Binder variants against a nitrite reductase small subunit

The target is the nitrite reductase (NAD(P)H) small subunit from Micrococcales.

Target sequence: MSATWIPVCTMADLEVERGRAALIEGEQLALFLLSDGSVRAVSNLDPYSGAHVLSRGIVGSRTLVDGTEAPTISSPLHKQAWDLRTGVVLETQGKDDRSIPVFPVGVDGDRILIRWKETS

Starting minibinder sequence: QLDLKKLKPEDILFEVDFFENEERPYAKGHLWVKVNGEFQDEPYDIEVSIKIKRIGKAYILFDYKIVKLLN

Predicted starting complex, target first:
């Protein structure tokens, strides 16, 4: 069975650097339209607080150890931050590493699709 | 003790609990409030009125309003 692409919204439903919450099969996601026109999708769950708040966080950027720039999302509660492309935690605020799930995004015309979990 | 009418948008953060039923436009959630520039650790329990847009099996959460405190 091939991977399932699920339409979730249109480009018009998103604003640059402002997150939008989505719910798919019991899971909350956060969608971000970035200034370069790309769209990222990650879990809306902040693993440090246990709260679904990442869509309300602050979009930013960070220079990685290899010198490249990564788009980031910072939790509005406790200021941990993650790479929006990979979900790898980049700022833990002194806690252990807790990365977040990411979901591949496709664009078809004005529709935004997410590559959703494979059939179990 | 907490007066919802006096809260400014920049001083609050809330989440909406899981919601799959379009027939129930109200949901439960948690509200964090800033005091002296910092969100407090313990949230209030709240009831939230939400508006959703459905596309297939996905829901996008739009308009929301905190209706009342539950605790």
């Amino acid at each position: 069975m091939s991977a399932t692409w699920i339409p979730v919204c249109t480009m018009a439903d998103l604003e640059v650097e402002r997150g939008r919450a989505a719910l798919i099969e019991g899971e909350q996601l956060a969608l971000f339209l970035l200034s370069d026109g790309s769209v990222r999708a990650v879990s809306n769950l902040d693993p440090y607080s246990g709260a679904h708040v990442l869509s309300r966080g602050i979009v930013g950027s960070r220079t990685l150890v290899d010198g490249t720039e990564a788009p980031t999302i910072s939790s509005p509660l406790h200021k941990q931050a993650w790479d929006l492309r990979t979900g790898v935690v980049l700022e833990t605020q002194g806690k252990d590493d807790r990365s977040i799930p990411v979901f591949p995004v496709g664009v078809d015309g004005d529709r935004i699709l997410i590559r959703w979990k494979e059939t179990s | 003790q907490l007066d919802l009418k006096k809260l400014k948008p920049e001083d609050i953060l809330f989440e909406v609990d899981f919601f799959e039923n379009e027939e129930r436009p109200y949901a439960k959630g948690h509200l964090w409030v800033k005091v002296n520039g910092e969100f407090q650790d313990e949230p209030y329990d709240i009831e939230v009125s939400i508006k959703i847009k459905r596309i297939g099996k996905a829901y996008i959460l739009f308009d929301y309003k905190i209706v009342k405190l539950l605790n």

All structures and effects described here come from computation, and none has been measured experimentally.

Round 1 applies W32Q/F62H to the starting binder, the first parent sequence, and computed binding goes down sharply. In the parent, Trp32 rests on target Ala51 and Leu77, and Phe62 on target Asp13 and Arg20. The variant cannot be placed reliably. Losing aromatic surface is a plausible cause, but the two replacements cannot be separated, and neither is kept.

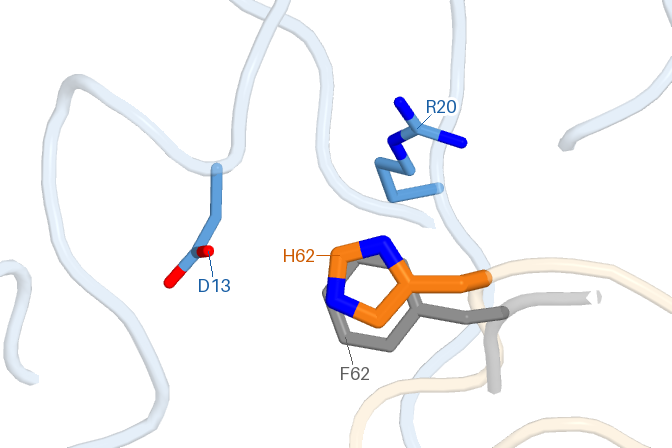
F62H near target Asp13 and Arg20, with the old side chain gray, the new one orange and target residues blue. These views use one predicted model apiece and draw its polar contacts as dashes; the text goes by what most predictions agree on, which may be fewer bonds.

Round 2, F19W/L61Q, is predicted to be neutral. Binder Phe19 only grazes target Leu23, whereas tryptophan covers target Ala21, Ala22, Leu23 and Gln28. Binder Gln61 keeps the backbone hydrogen bond to target Ala21 but loses leucine's packing there, and binder Phe18 and Ile60 also lose contacts. Gains and losses may cancel, and the parent stays.

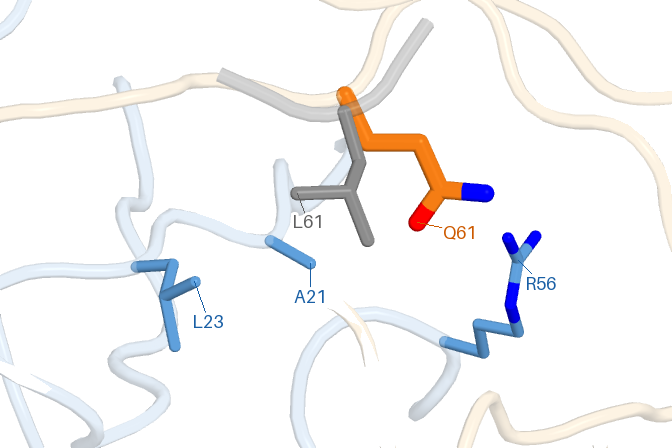
L61Q with target Ala21, Leu23 and Arg56.

In round 3, F19Q leaves computed binding about the same and is set aside. Both side chains only brush target Leu23, so this loop position appears to have little to lose in the current parent.

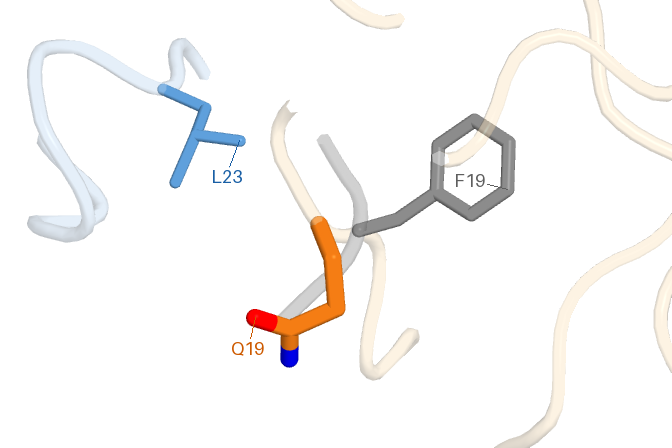
F19Q beside target Leu23.

Round 4 tries F18S/K57F, which is expected neither to help nor to hurt. Serine gives up most of the contact with target Leu23. Binder Phe57 loses lysine's salt bridge to target Glu25 but lies against target Ile6, Ile24 and Glu25, while binder Phe19 reaches target Ala21 and Ala22. New nonpolar contact may offset the losses. The pair is not kept.

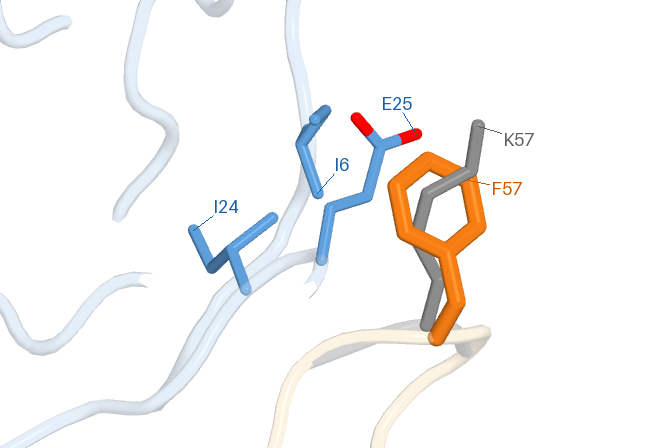
K57F with target Ile6, Ile24 and Glu25.

E15L, in round 5, is predicted to be deleterious and is dropped. Binder Glu15, on the first strand, sits against target Ala51 and His52 and hydrogen-bonds to both the backbone and side chain of that histidine. Leucine's side chain cannot form these bonds, which may explain why the variant has no dependable binding geometry.

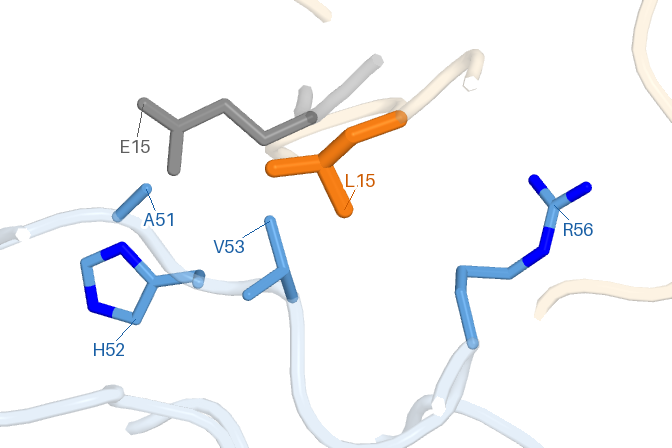
E15L near target Ala51, His52, Val53 and Arg56.

Round 6 makes I60V, computed to be neutral. On the fourth strand, binder Ile60 nestles among target Val8, Cys9, Arg20 and Ala22. The shorter valine hardly reaches them, and binder Ala58 loses target Ile24. The contacts do not explain why this costs so little. Isoleucine stays.

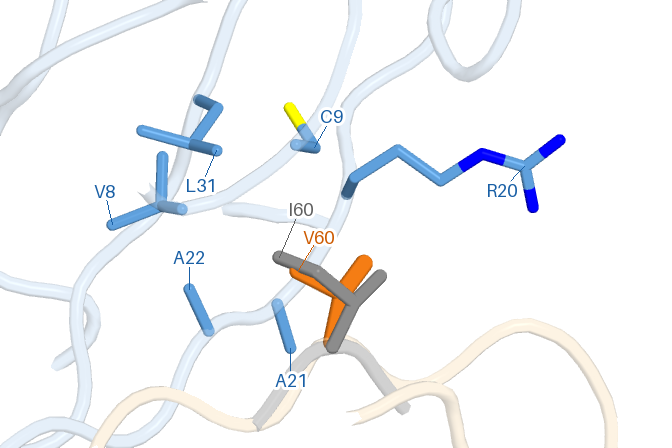
I60V among target Val8, Cys9, Arg20, Ala21, Ala22 and Leu31.

With E15R in round 7, computed binding falls steeply. The glutamate that bonds to target His52 is gone again, and the complex cannot be modelled with confidence. Arginine fares worse than leucine, suggesting that a long, positive side chain adds a penalty beyond the lost hydrogen bonds. The parent keeps Glu15.

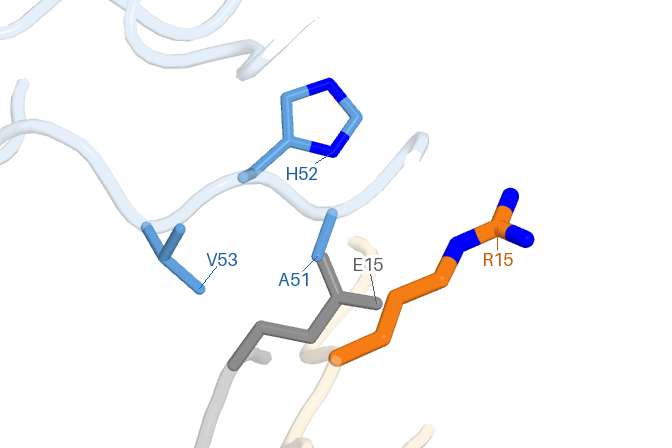
E15R near target Ala51, His52 and Val53.

Round 8 introduces D17L, which is predicted to be beneficial. Aspartate and leucine alike only skim target Gln28, so direct contact does not account for it. Nearby, binder Phe19 settles onto target Ala21, Ala22 and Leu23, while binder Phe18 and Tyr59 leave that leucine. The benefit may come from a rearranged loop. D17L enters the parent sequence.

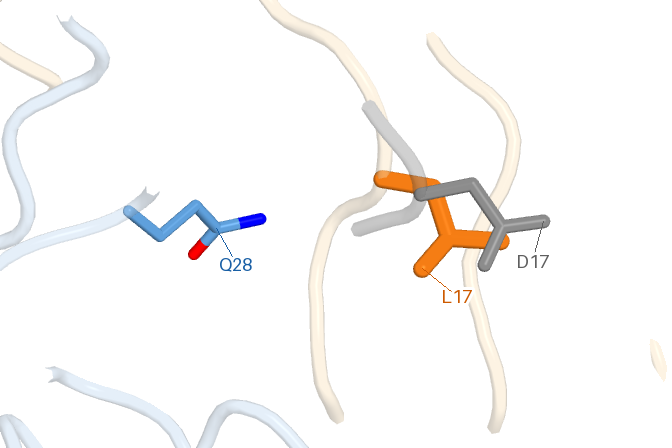
D17L beside target Gln28.

Round 9, K57V/L61M, makes no clear difference to computed binding. Binder Val57 still touches target Ile6 but gives up the salt bridge to target Glu25. Binder Met61 retains the backbone bond to target Ala21 and adds packing against it and target Gln28, while binder Phe19 withdraws from both. This looks like an even exchange, and the parent is unchanged.

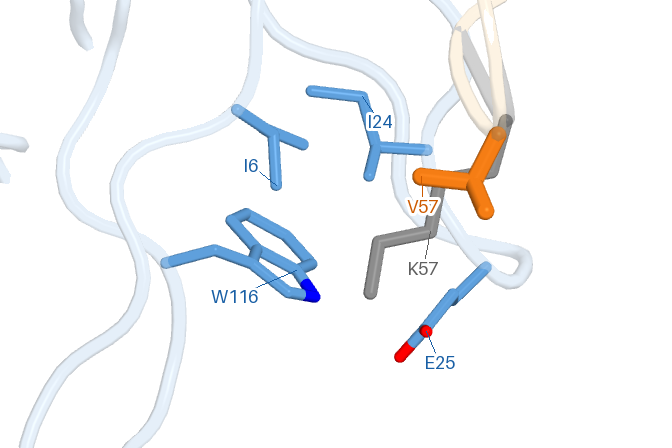
K57V with target Ile6, Ile24, Glu25 and Trp116.

In round 10, I55L is predicted to be neutral and is not adopted. Binder Ile55, on the third strand, meets target Pro7 and Cys9, and leucine adds target Val8. Either aliphatic shape seems to suit this nonpolar patch.

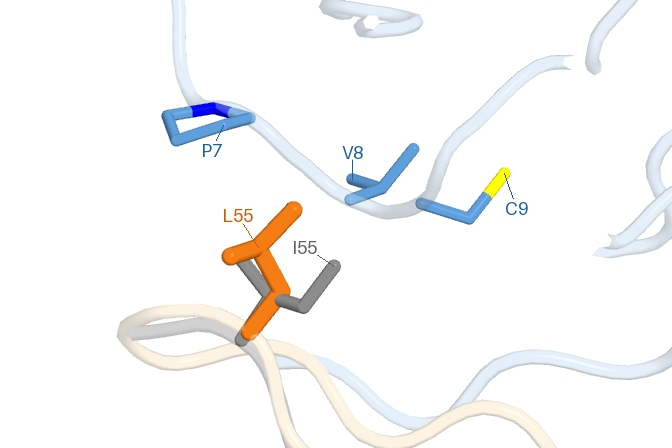
I55L with target Pro7, Val8 and Cys9.

Round 11 combines L13Y/F19Y and is computed to be unfavorable. Binder Leu13 contacts target Val53, Arg56, Pro76 and Leu77, but tyrosine retains only the proline and leucine. Binder Tyr19 loses phenylalanine's hold on target Ala21, Ala22, Leu23 and Gln28, and binder Ile60 and Phe62 shed contacts too. Either larger, more polar side chain could be responsible, and both are dropped.

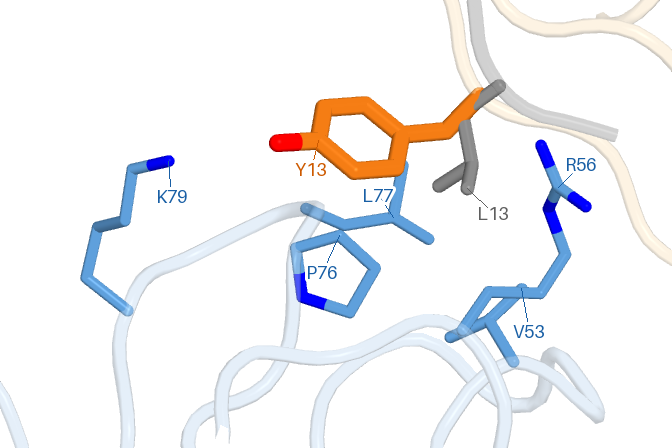
L13Y near target Val53, Arg56, Pro76, Leu77 and Lys79.

Round 12 makes L13V, and computed binding goes up. Valine keeps target Val53, Pro76 and Leu77, loses the contact with target Arg56 in this comparison, and adds nothing new. The contacts alone do not explain the gain, though a compact, beta-branched residue may fit the site and favor the binder's first strand. L13V joins D17L in the parent sequence.

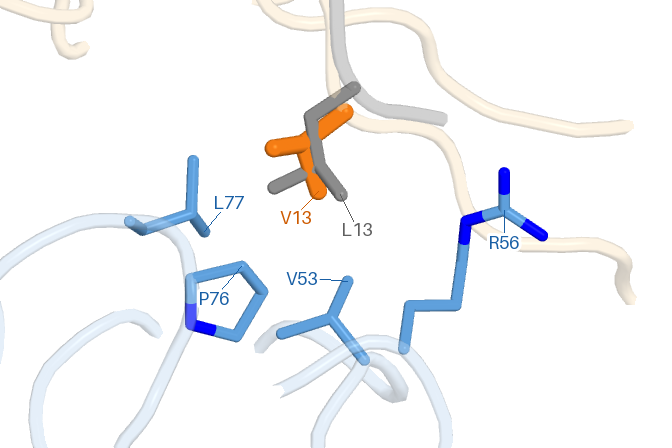
L13V with target Val53, Arg56, Pro76 and Leu77.

For round 13, F14E/E20M is expected to have little effect. Binder Glu14 forms a salt bridge with target Arg56 in place of phenylalanine's packing and backbone hydrogen bond. Binder Met20 has less contact with target Leu23 than glutamate does, and binder Val16 loses its backbone bond to target Gln28. The new charge pair may simply balance these losses. Neither replacement is kept.

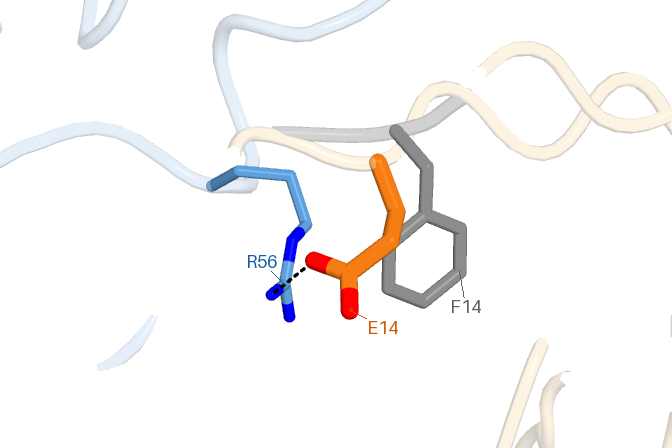
F14E beside target Arg56.

Round 14 brings F18G/Y64E, which is expected to help. Binder Tyr64 leans on target Arg56 and hydrogen-bonds to it, whereas glutamate makes a salt bridge. Binder position 18 has only glancing contact with target Leu23 and Gln28 before and after. Charge pairing is a plausible source of the gain, but glycine could also relax the loop, and neither is tested alone. Both pass into the parent sequence.

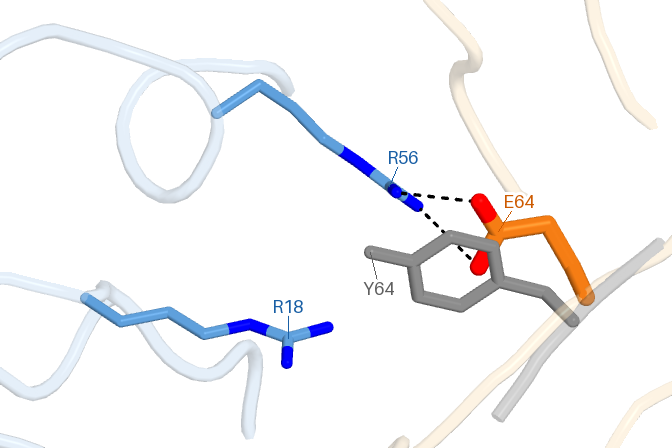
Y64E with target Arg18 and Arg56.

W32Y, in round 15, is computed to be neutral. Tyrosine covers target Ala51 and Leu77 as tryptophan does, although binder Phe62 loses a backbone bond to target Arg20. A smaller aromatic ring appears sufficient on this second strand. The parent retains tryptophan.

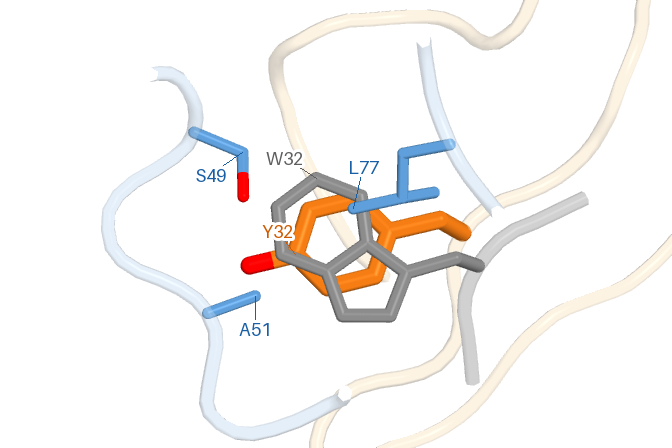
W32Y with target Ser49, Ala51 and Leu77.

Round 16 pairs F39N/A58V and is expected to hurt. Binder Asn39 exchanges phenylalanine's nonpolar contact with target Leu77 for a hydrogen bond to its backbone. Binder Val58 touches target Val8 and Ile24, as alanine does. Elsewhere, binder Lys34 comes close to the like-charged target Lys79, and binder Phe19 loses much of its packing. Any of these shifts could contribute, and the pair is dropped.

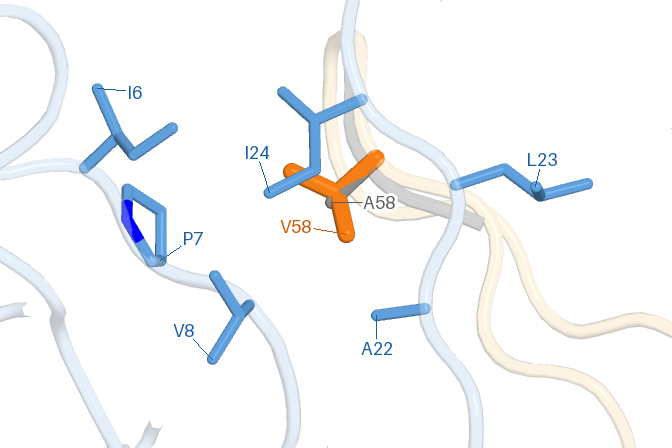
A58V near target Ile6, Val8 and Ile24.

Round 17 applies F19Q to the current parent, and computed binding holds level. This time the replacement removes real packing against target Ala21, Ala22, Leu23 and Gln28, leaving a faint touch on the leucine. Binder Tyr59 takes up target Leu23 and binder Leu61 gains a backbone bond to target Arg20, so other residues may compensate. Phenylalanine stays.

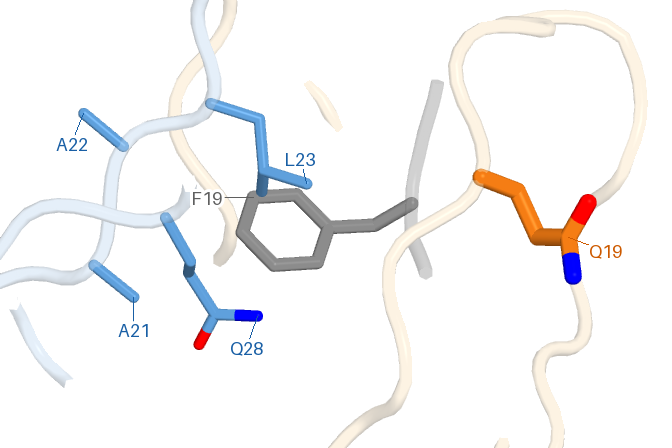
F19Q with target Ala21, Ala22, Leu23 and Gln28.

In round 18, L61F is predicted to be neutral and is not carried forward. The backbone bond to target Ala21 persists, while side-chain contact moves from that alanine to target Leu23. Binder Phe19 loses target Ala21, Ala22 and Gln28. Backbone pairing seems to matter more than side-chain identity at binder position 61.

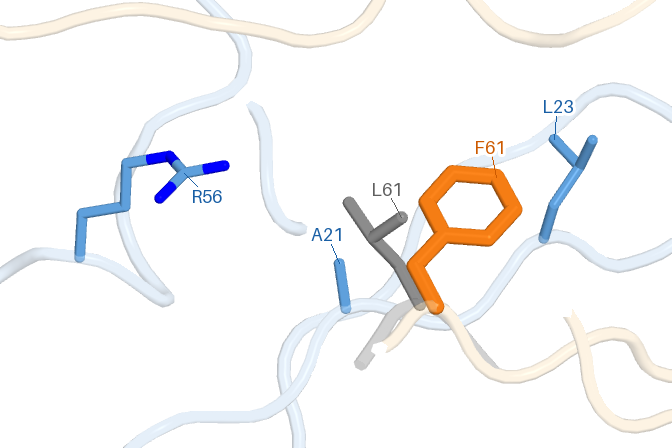
L61F with target Ala21, Leu23 and Arg56.

Round 19 tests A58V alone, with essentially no change in computed binding, and the parent stands. Valine again keeps alanine's contacts with target Val8 and Ile24, and binder Phe19 loses the same packing as in round 16. That points to F39N as the likely cause of the earlier decline, perhaps through poorer cover of target Leu77 or the approach of the two lysines.

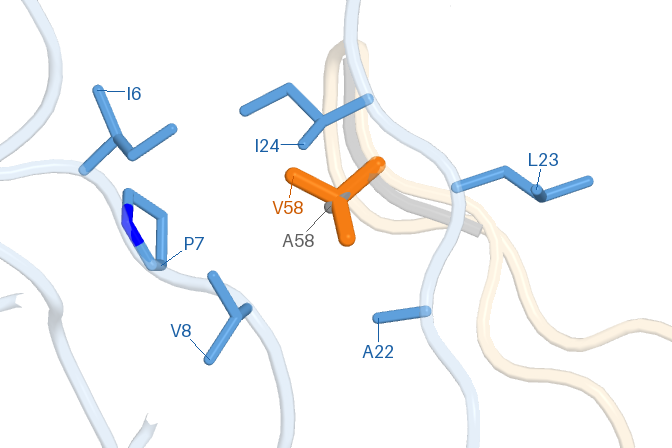
A58V with target Val8, Ala22, Leu23 and Ile24.

The best design of the series carries L13V/D17L/F18G/Y64E. Its predicted binding is far better than that of the start, and its interface is modelled with confidence.

Final sequence: QLDLKKLKPEDIVFEVLGFENEERPYAKGHLWVKVNGEFQDEPYDIEVSIKIKRIGKAYILFDEKIVKLLN

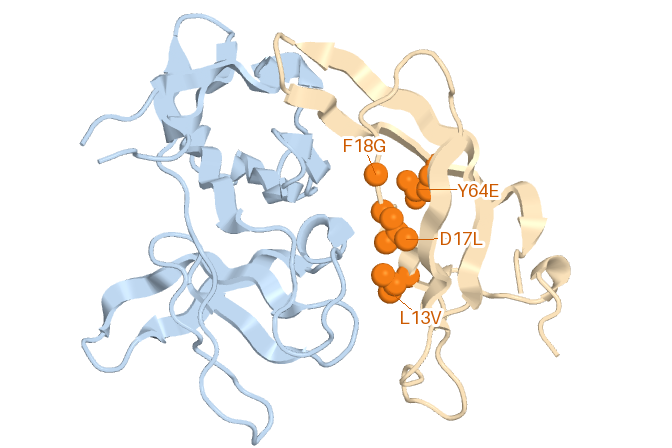
The whole final complex, with the target pale blue, the binder pale orange and the side chains that differ from the start as orange spheres.

The predictions favor a binder whose fourth strand pairs with the target, the backbones of binder Tyr59 and Leu61 bonding to target Leu23 and Ala21. The clearest side-chain preference is for binder Glu15, which hydrogen-bonds to target His52. Around target Leu77, they favor a compact valine at binder position 13, an aromatic ring at 32 and phenylalanine at 39. The best design also sets binder Glu64 against target Arg56 and has leucine and glycine at binder loop positions 17 and 18, though the glutamate and glycine are supported only as a pair.

Binder positions 55, 57, 58, 60 and 61 tolerate the alternatives tried, and added contacts there or at 19 bring no clear predicted gain. In the binder, the predictions argue against leucine and especially arginine at 15, and probably against asparagine at 39. They also disfavor L13Y/F19Y and, strongly, W32Q/F62H, which puts smaller, polar side chains in place of large aromatic ones.